# Design review: a minibinder against an FrmR-family regulator

The starting design was a helical minibinder of 66 residues, with this sequence: SPKLKRLQKAFEDIFEMVSDGKVSEAIAAAERILEDNKNETQPRIQIVLAIYETLLKSALKIRASQ

Its target was an FrmR-family DNA-binding transcriptional regulator from Pseudomonadota, possibly a single domain of it: MRKDIKASCQKRLSRIEGQVRGLSKMVDEDRYCIDIVTQISAVRAALRRVEEEVLRDHVSHCVEHAITSGNKTDQREKIAELMAVIGRSDR

This is the structural model for those sequences.
Amino acid sequence: MRKDIKASCQKRLSRIEGQVRGLSKMVDEDRYCIDIVTQISAVRAALRRVEEEVLRDHVSHCVEHAITSGNKTDQREKIAELMAVIGRSDR
Amino acid sequence: SPKLKRLQKAFEDIFEMVSDGKVSEAIAAAERILEDNKNETQPRIQIVLAIYETLLKSALKIRASQ
């Protein structure tokens, strides 16, 4: 993973950790259920952005190395694995 | 999702084009997918389309370096 992508992901995950702690407090305080569900949706959206960033970095690496290295089979296997992960959540 | 599965298979096929040096063919196929799905709203499909954009960007960079 490129260093700038790693730093971006870590910053986003740190913010998400705060959001989850805030969510736990809302439950403890018996906050209105719609407010809790809305916050859950916000956390899920934030996690999807991290997921997208990680996936973009992996694909960029695989494509760039498929042409410049002799290890094309390894990059094909990594792409197939990535597609399987995305498809798994389709259930 | 049958649409998700079709997009996943097409991505693998387009990646193979890049790996085989068929860079211009890969670019055209990725551009077609992105245009055909420009109004997509489902989050899982949007993630796959973002990956297509990354493949396209990488393939354009490769072609420009040749």

The binder sat on the target through helices 1 and 3. Binder F11, F15 and I51 covered a hydrophobic surface that included target L55, V59, V63, I79 and M83. Around it, binder E16, R44 and E53 formed salt bridges with target R76, E51 and R56, respectively.

The structures and binding outcomes described here are a prediction model's plausible estimates, and none was measured. Each step applied replacements to the incumbent, the best design up to that point.

## 1. I51P/E53K

With I51P/E53K, the binder was predicted to hold the target about as tightly as the incumbent, which stayed. Binder I51 had rested on target L55, V59 and M83, whereas proline only grazed V59 and I86. Binder K53 gave up the salt bridge to target R56, and three hydrogen bonds disappeared elsewhere. The contacts did not explain why these losses cost so little.

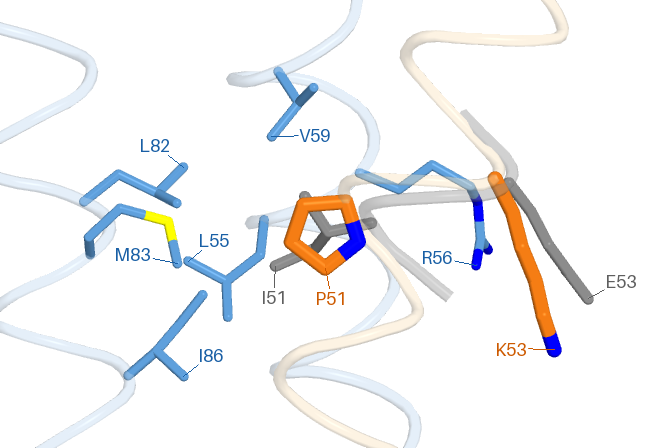
I51P/E53K near target L55, R56, V59 and M83, with old side chains gray, new ones orange and target residues blue. Dashes in these pictures mark polar contacts in a single prediction; some don't hold up in repeat predictions, and the text doesn't count them.

## 2. Q8W/I62N

If tested, Q8W/I62N would be expected to fall behind the incumbent, and it was dropped. Binder Q8 had hydrogen-bonded to the backbone of target M83, and binder I62 had lain against target I67. The variant could not be placed reliably. Tryptophan may have been too bulky, or asparagine too polar for a hydrophobic neighbour, but the two effects were not separated.

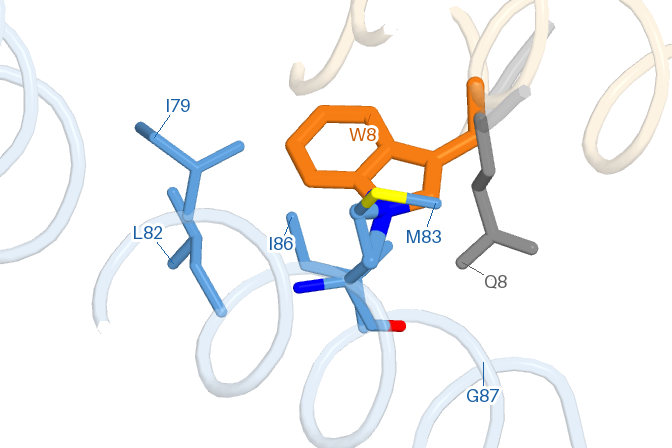
Q8W beside target I79, M83 and I86.

## 3. T54Q

According to the model, T54Q likely diminished binding greatly, so it was not kept. Binder T54 had fitted against target R56, V59 and S60 while hydrogen-bonding to R56. No dependable binding arrangement emerged with glutamine. Since glutamine can also form hydrogen bonds, polarity alone was apparently not enough here.

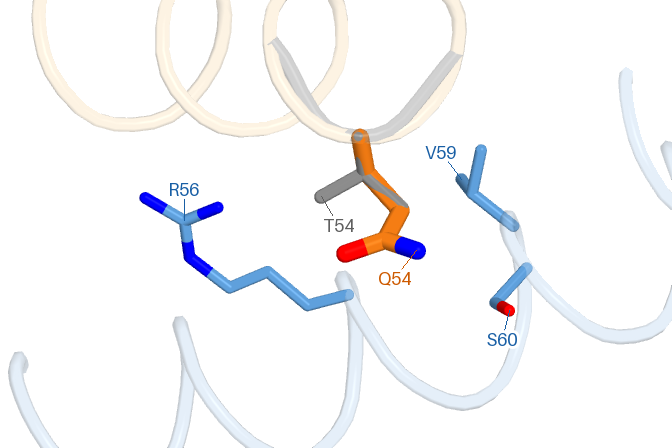
T54Q laid onto the earlier design's pose, beside target R56, V59 and S60.

## 4. A50H/T54Y

A50H/T54Y seemed to hurt predicted binding badly and was set aside. Binder A50 had touched target E52 and made a backbone hydrogen bond to target R56, one helical turn from binder T54. The model again found no trustworthy placement. Two rings replacing small side chains may have crowded the target helix, though neither could be blamed individually.

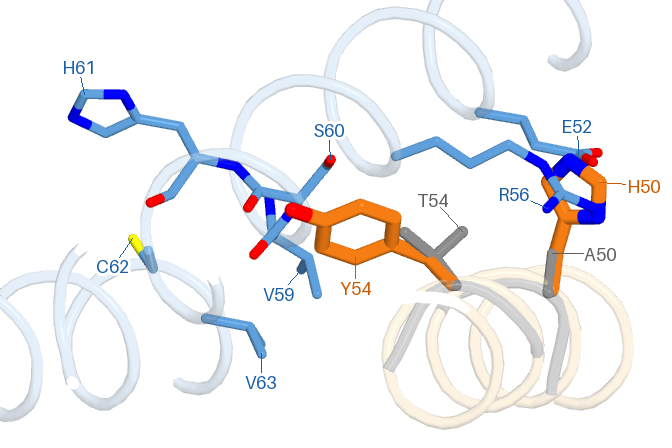
A50H/T54Y laid onto the earlier design's pose, near target E52, R56, V59 and S60.

## 5. S19L/R44H

Relative to the incumbent, S19L/R44H made the modelled interaction stronger, and both replacements were carried forward. Binder L19 retained the backbone hydrogen bond to target K72 and added contact with target A66, K72 and R76. Leucine plausibly suited the alanine and the aliphatic stems of those basic residues.

Binder R44 had engaged target E51, I86 and S89; histidine instead lay against target D90 and hydrogen-bonded to it. Binder V48 lost touch with target I86. Either replacement, or both, could have supplied the gain.

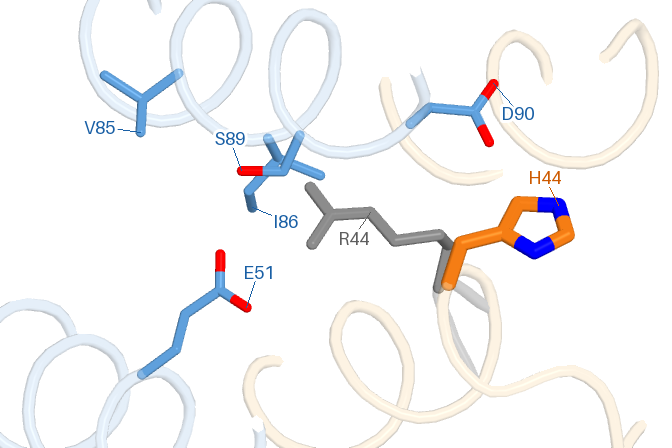
R44H among target E51, I86, S89 and D90.

## 6. L4P/S58F

The binder with L4P/S58F was predicted to underperform the incumbent by a wide margin and was discarded. Binder F58 reached target E64 and I67 in addition to V63, which serine had already touched. Proline, however, lost binder L4's contact with target D90, and binder Q8 lost its hydrogen bond to target M83. Proline may have disturbed helix 1, although a cost from the large phenylalanine could not be excluded.

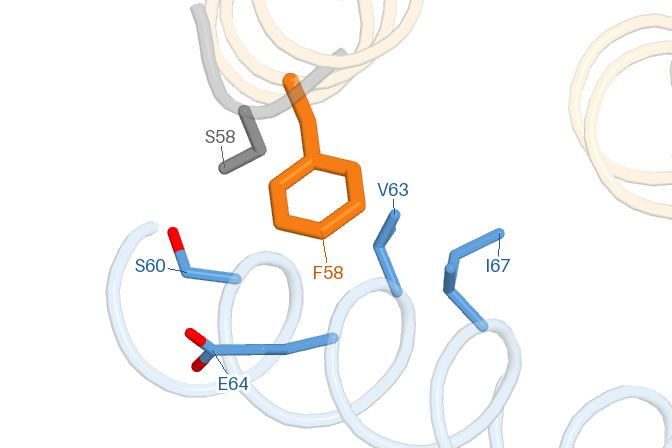
S58F facing target S60, V63, E64 and I67.

## 7. T54E/S58T

With T54E/S58T, the design was predicted to bind more tightly, and it became the incumbent. Binder E54 stayed against target R56, V59 and S60, with a salt bridge to R56 in place of the hydrogen bond. Binder T58 touched target S60 and E64 as well as V63. Binder V23, I47 and I62 also gained contacts with target I67, E52 and E64, respectively.

The contrast with the similarly sized glutamine of step 3 suggested that negative charge mattered, but the threonine's share of the gain was unknown.

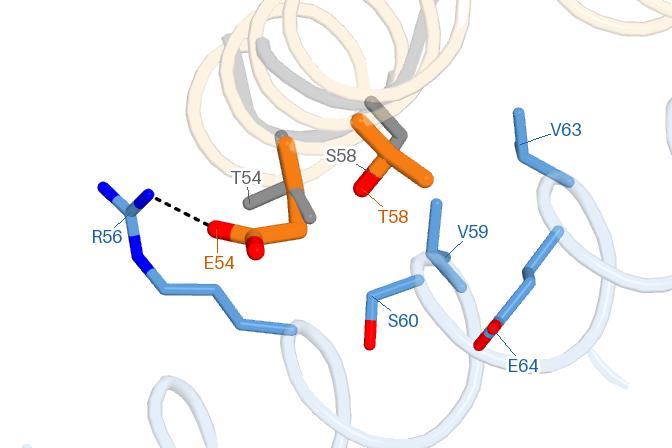
T54E/S58T along target R56, V59, S60, V63 and E64.

## 8. S1N/F11W

In a test, S1N/F11W would be expected to finish far behind the incumbent, so it went no further. Binder residue 1 only brushed target D90 in either form. Binder W11 kept phenylalanine's contacts with target I79 and M83 and added V59. Meanwhile, binder F15 left target C62 and Q75, and binder D20 lost its salt bridge to target K72. The larger ring may have displaced its neighbours, though it was never tried alone.

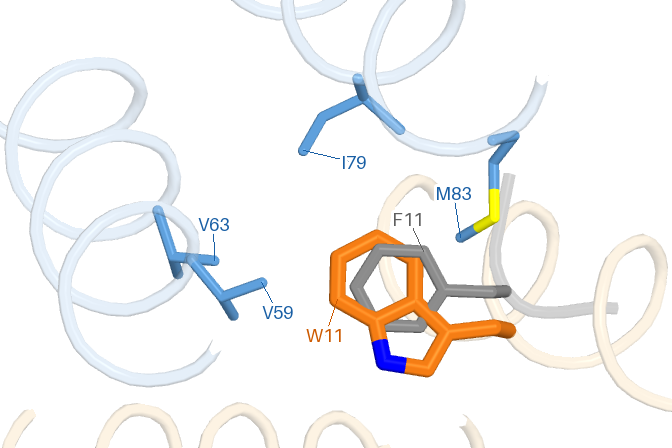
F11W among target V59, V63, I79 and M83.

## 9. I47Y

The model indicated that I47Y likely weakened binding, and isoleucine stayed. Binder I47 had touched target E52; tyrosine instead met target E51 and L55, hydrogen-bonding to E51. Binder V48 regained target I86, and binder K57 moved away from the like charge of target R56, but binder P43 lost target R48. These mostly favourable-looking changes did not account for the decline.

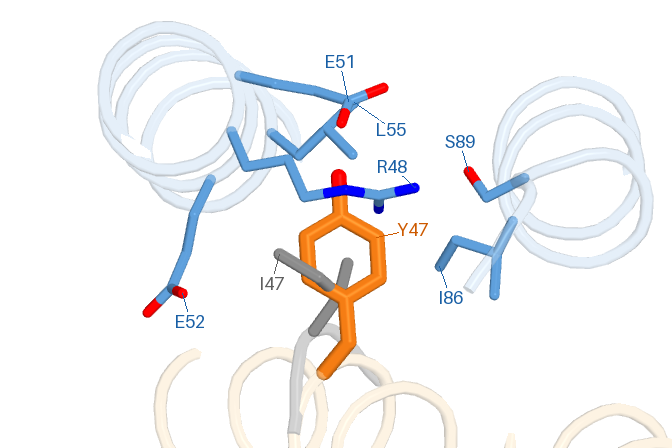
I47Y near target R48, E51, E52 and L55.

## 10. L19H/L55M

L19H/L55M appeared to hurt computed binding, and the pair was not retained. Binder L19 had nestled against target A66, K72 and R76, whereas histidine only skimmed N71, T73 and Q75. The salt bridge from binder D20 to target K72 also went. Binder residue 55 touched target V63 both before and after, so the visible losses centred on position 19.

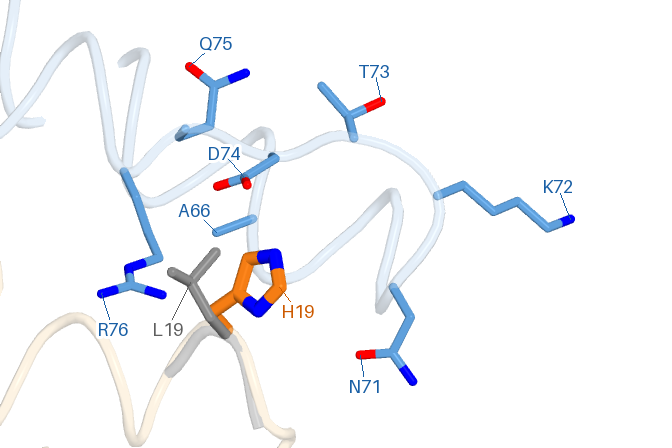
L19H beside target A66, N71, K72, T73, Q75 and R76.

## 11. L55M

Compared with the incumbent, L55M alone strengthened the predicted interaction and was carried forward. Binder M55 rested on target V63, as leucine had. Its flexible, unbranched chain may have fitted better, but the contacts did not reveal why. This result pointed to L19H as the harmful replacement in step 10.

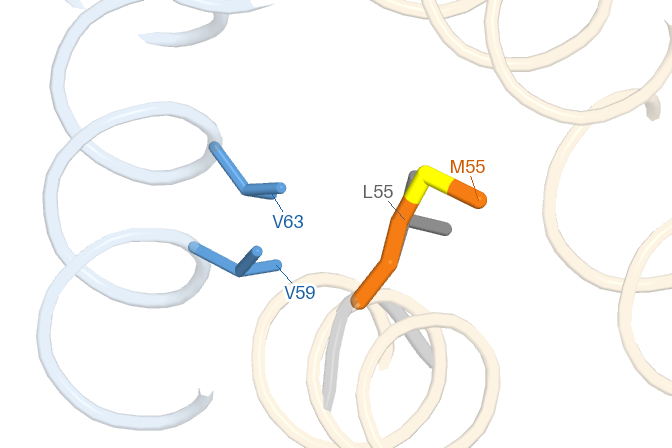
Binder L55M beside target V59 and V63.

## 12. P43Y/M55F

The binder with P43Y/M55F fell short of the incumbent in predicted binding and was dropped. Binder Y43 kept proline's contact with target R48 and added hydrogen bonds to that residue's backbone and to target E51. Binder F55 still met target V63.

Elsewhere, binder V48 gained target I86, binder I51 traded target L55 for L82 and I86, and binder F11 lost target V59. This rearrangement may have outweighed the new hydrogen bonds, with either replacement a possible cause.

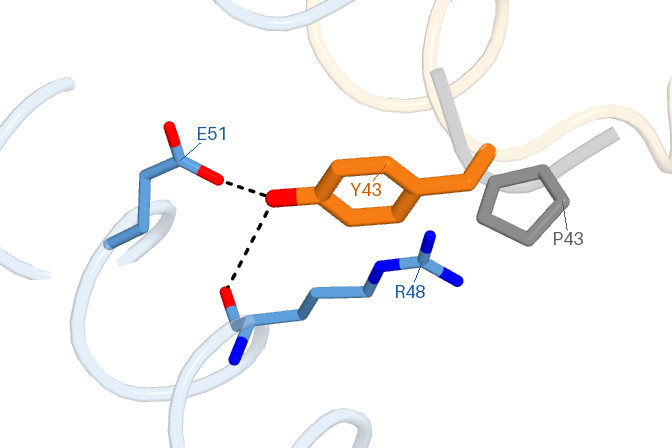
P43Y next to target R48 and E51.

## 13. I62F

With I62F, predicted binding was about level with the incumbent, which remained in place. Binder I62 had touched target E64 and I67, while phenylalanine touched only I67. Either hydrophobic side chain apparently served there, and the ring brought no clear benefit.

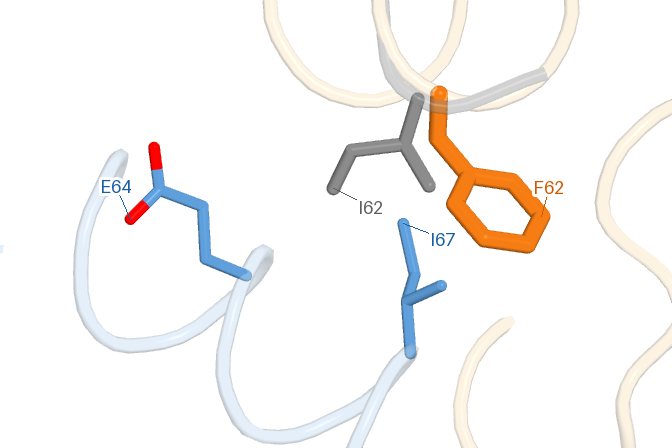
I62F beside target E64 and I67.

## 14. E16I/T58S

If tested, E16I/T58S would be expected to trail the incumbent by a long way, and it was rejected. Binder E16 had lain along target R76 and formed a salt bridge with it; isoleucine hardly reached it. Returning binder position 58 to serine removed contacts with target S60 and E64, leaving V63. Both losses plausibly contributed, in unknown proportions.

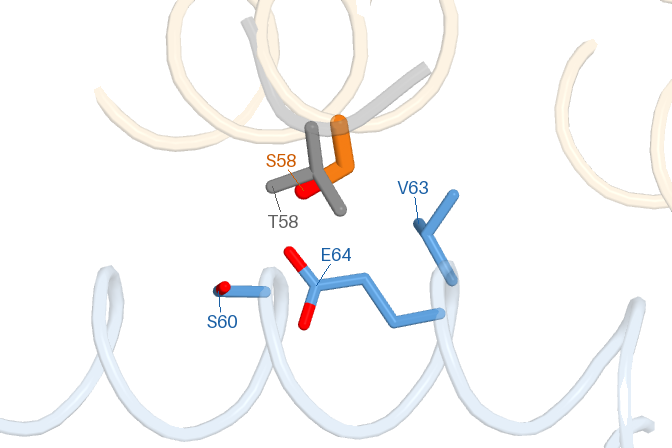
T58S opposite target S60, V63 and E64.

## 15. I47Y

By the model's account, I47Y, now alongside binder M55, likely diminished binding sharply and was again discarded. Binder I47 had only lightly touched target R48, E51 and L55. Tyrosine pressed against target E52 and L55, and the binder shifted position.

Binder F15, L19 and I51 gained contacts, but binder F11 lost target V59 and I79, and binder Q8 lost its hydrogen bond to target M83. Accommodating the ring may have pulled helix 1 from its seat.

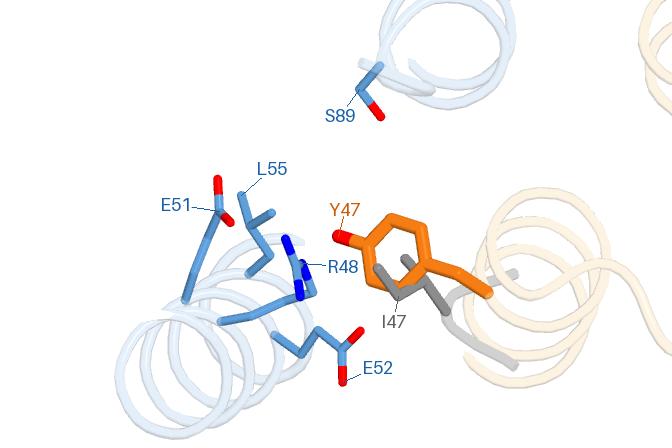
I47Y among target R48, E51, E52, L55 and S89.

## 16. E54L

E54L seemed to damage modelled binding severely, so glutamate stayed. Binder E54 had contacted target R56, V59 and S60 and paired with the charge of R56. The leucine variant could not be positioned with confidence. Leucine offers arginine neither a salt bridge nor a side-chain hydrogen bond, which plausibly explained the loss.

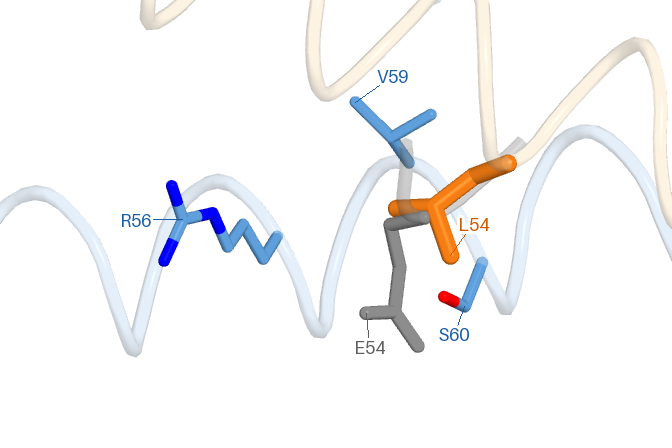
E54L beside target R56, V59 and S60.

## The final design and what the target favors

The best design came from step 11 and carried S19L/R44H/T54E/L55M/S58T. It was predicted to bind far better than the start, through a confidently modelled interface.

Final sequence: SPKLKRLQKAFEDIFEMVLDGKVSEAIAAAERILEDNKNETQPHIQIVLAIYEEMLKTALKIRASQ

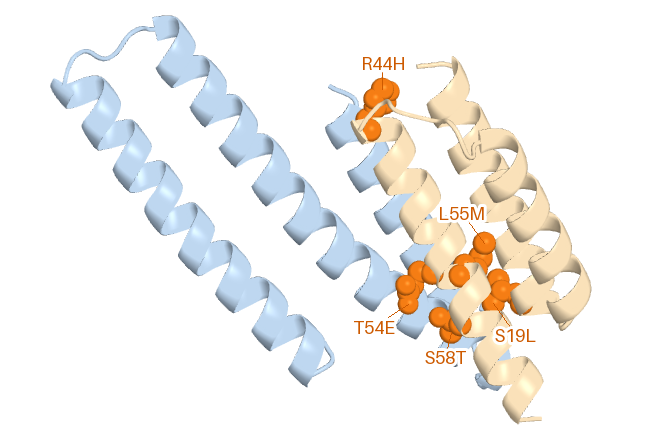
The whole final complex, with the target pale blue, the binder pale orange and side chains differing from the start as orange spheres.

The predictions favored a hydrophobic centre, with binder F11 and F15 covering target V59, V63, I79 and M83. Binder I51 adjoined it, although a paired replacement there was tolerated. Methionine at binder position 55, against target V63, was the only gain isolated to one replacement. Leucine appeared preferable to histidine at binder position 19, while position 62 accepted isoleucine or phenylalanine against target I67.

Around that centre, the favored design presented acidic side chains to the target's basic ones: binder E16 to R76, D20 to K72, and E53 and E54 to R56. Binder Q8 and H44 supplied hydrogen bonds to target M83 and D90. Binder position 54 was the most clearly sensitive: threonine served, glutamate together with T58 did better, and glutamine or leucine did far worse.

The predictions also argued against tyrosine at binder position 47. Paired replacements cast less certain doubt on proline at position 4, tryptophan at 8 or 11, rings at 50, 54 or 58, and loss of the acid at 16. Larger side chains often added local contacts while the interface lost others, so the predictions favored modest changes that kept both binding helices seated.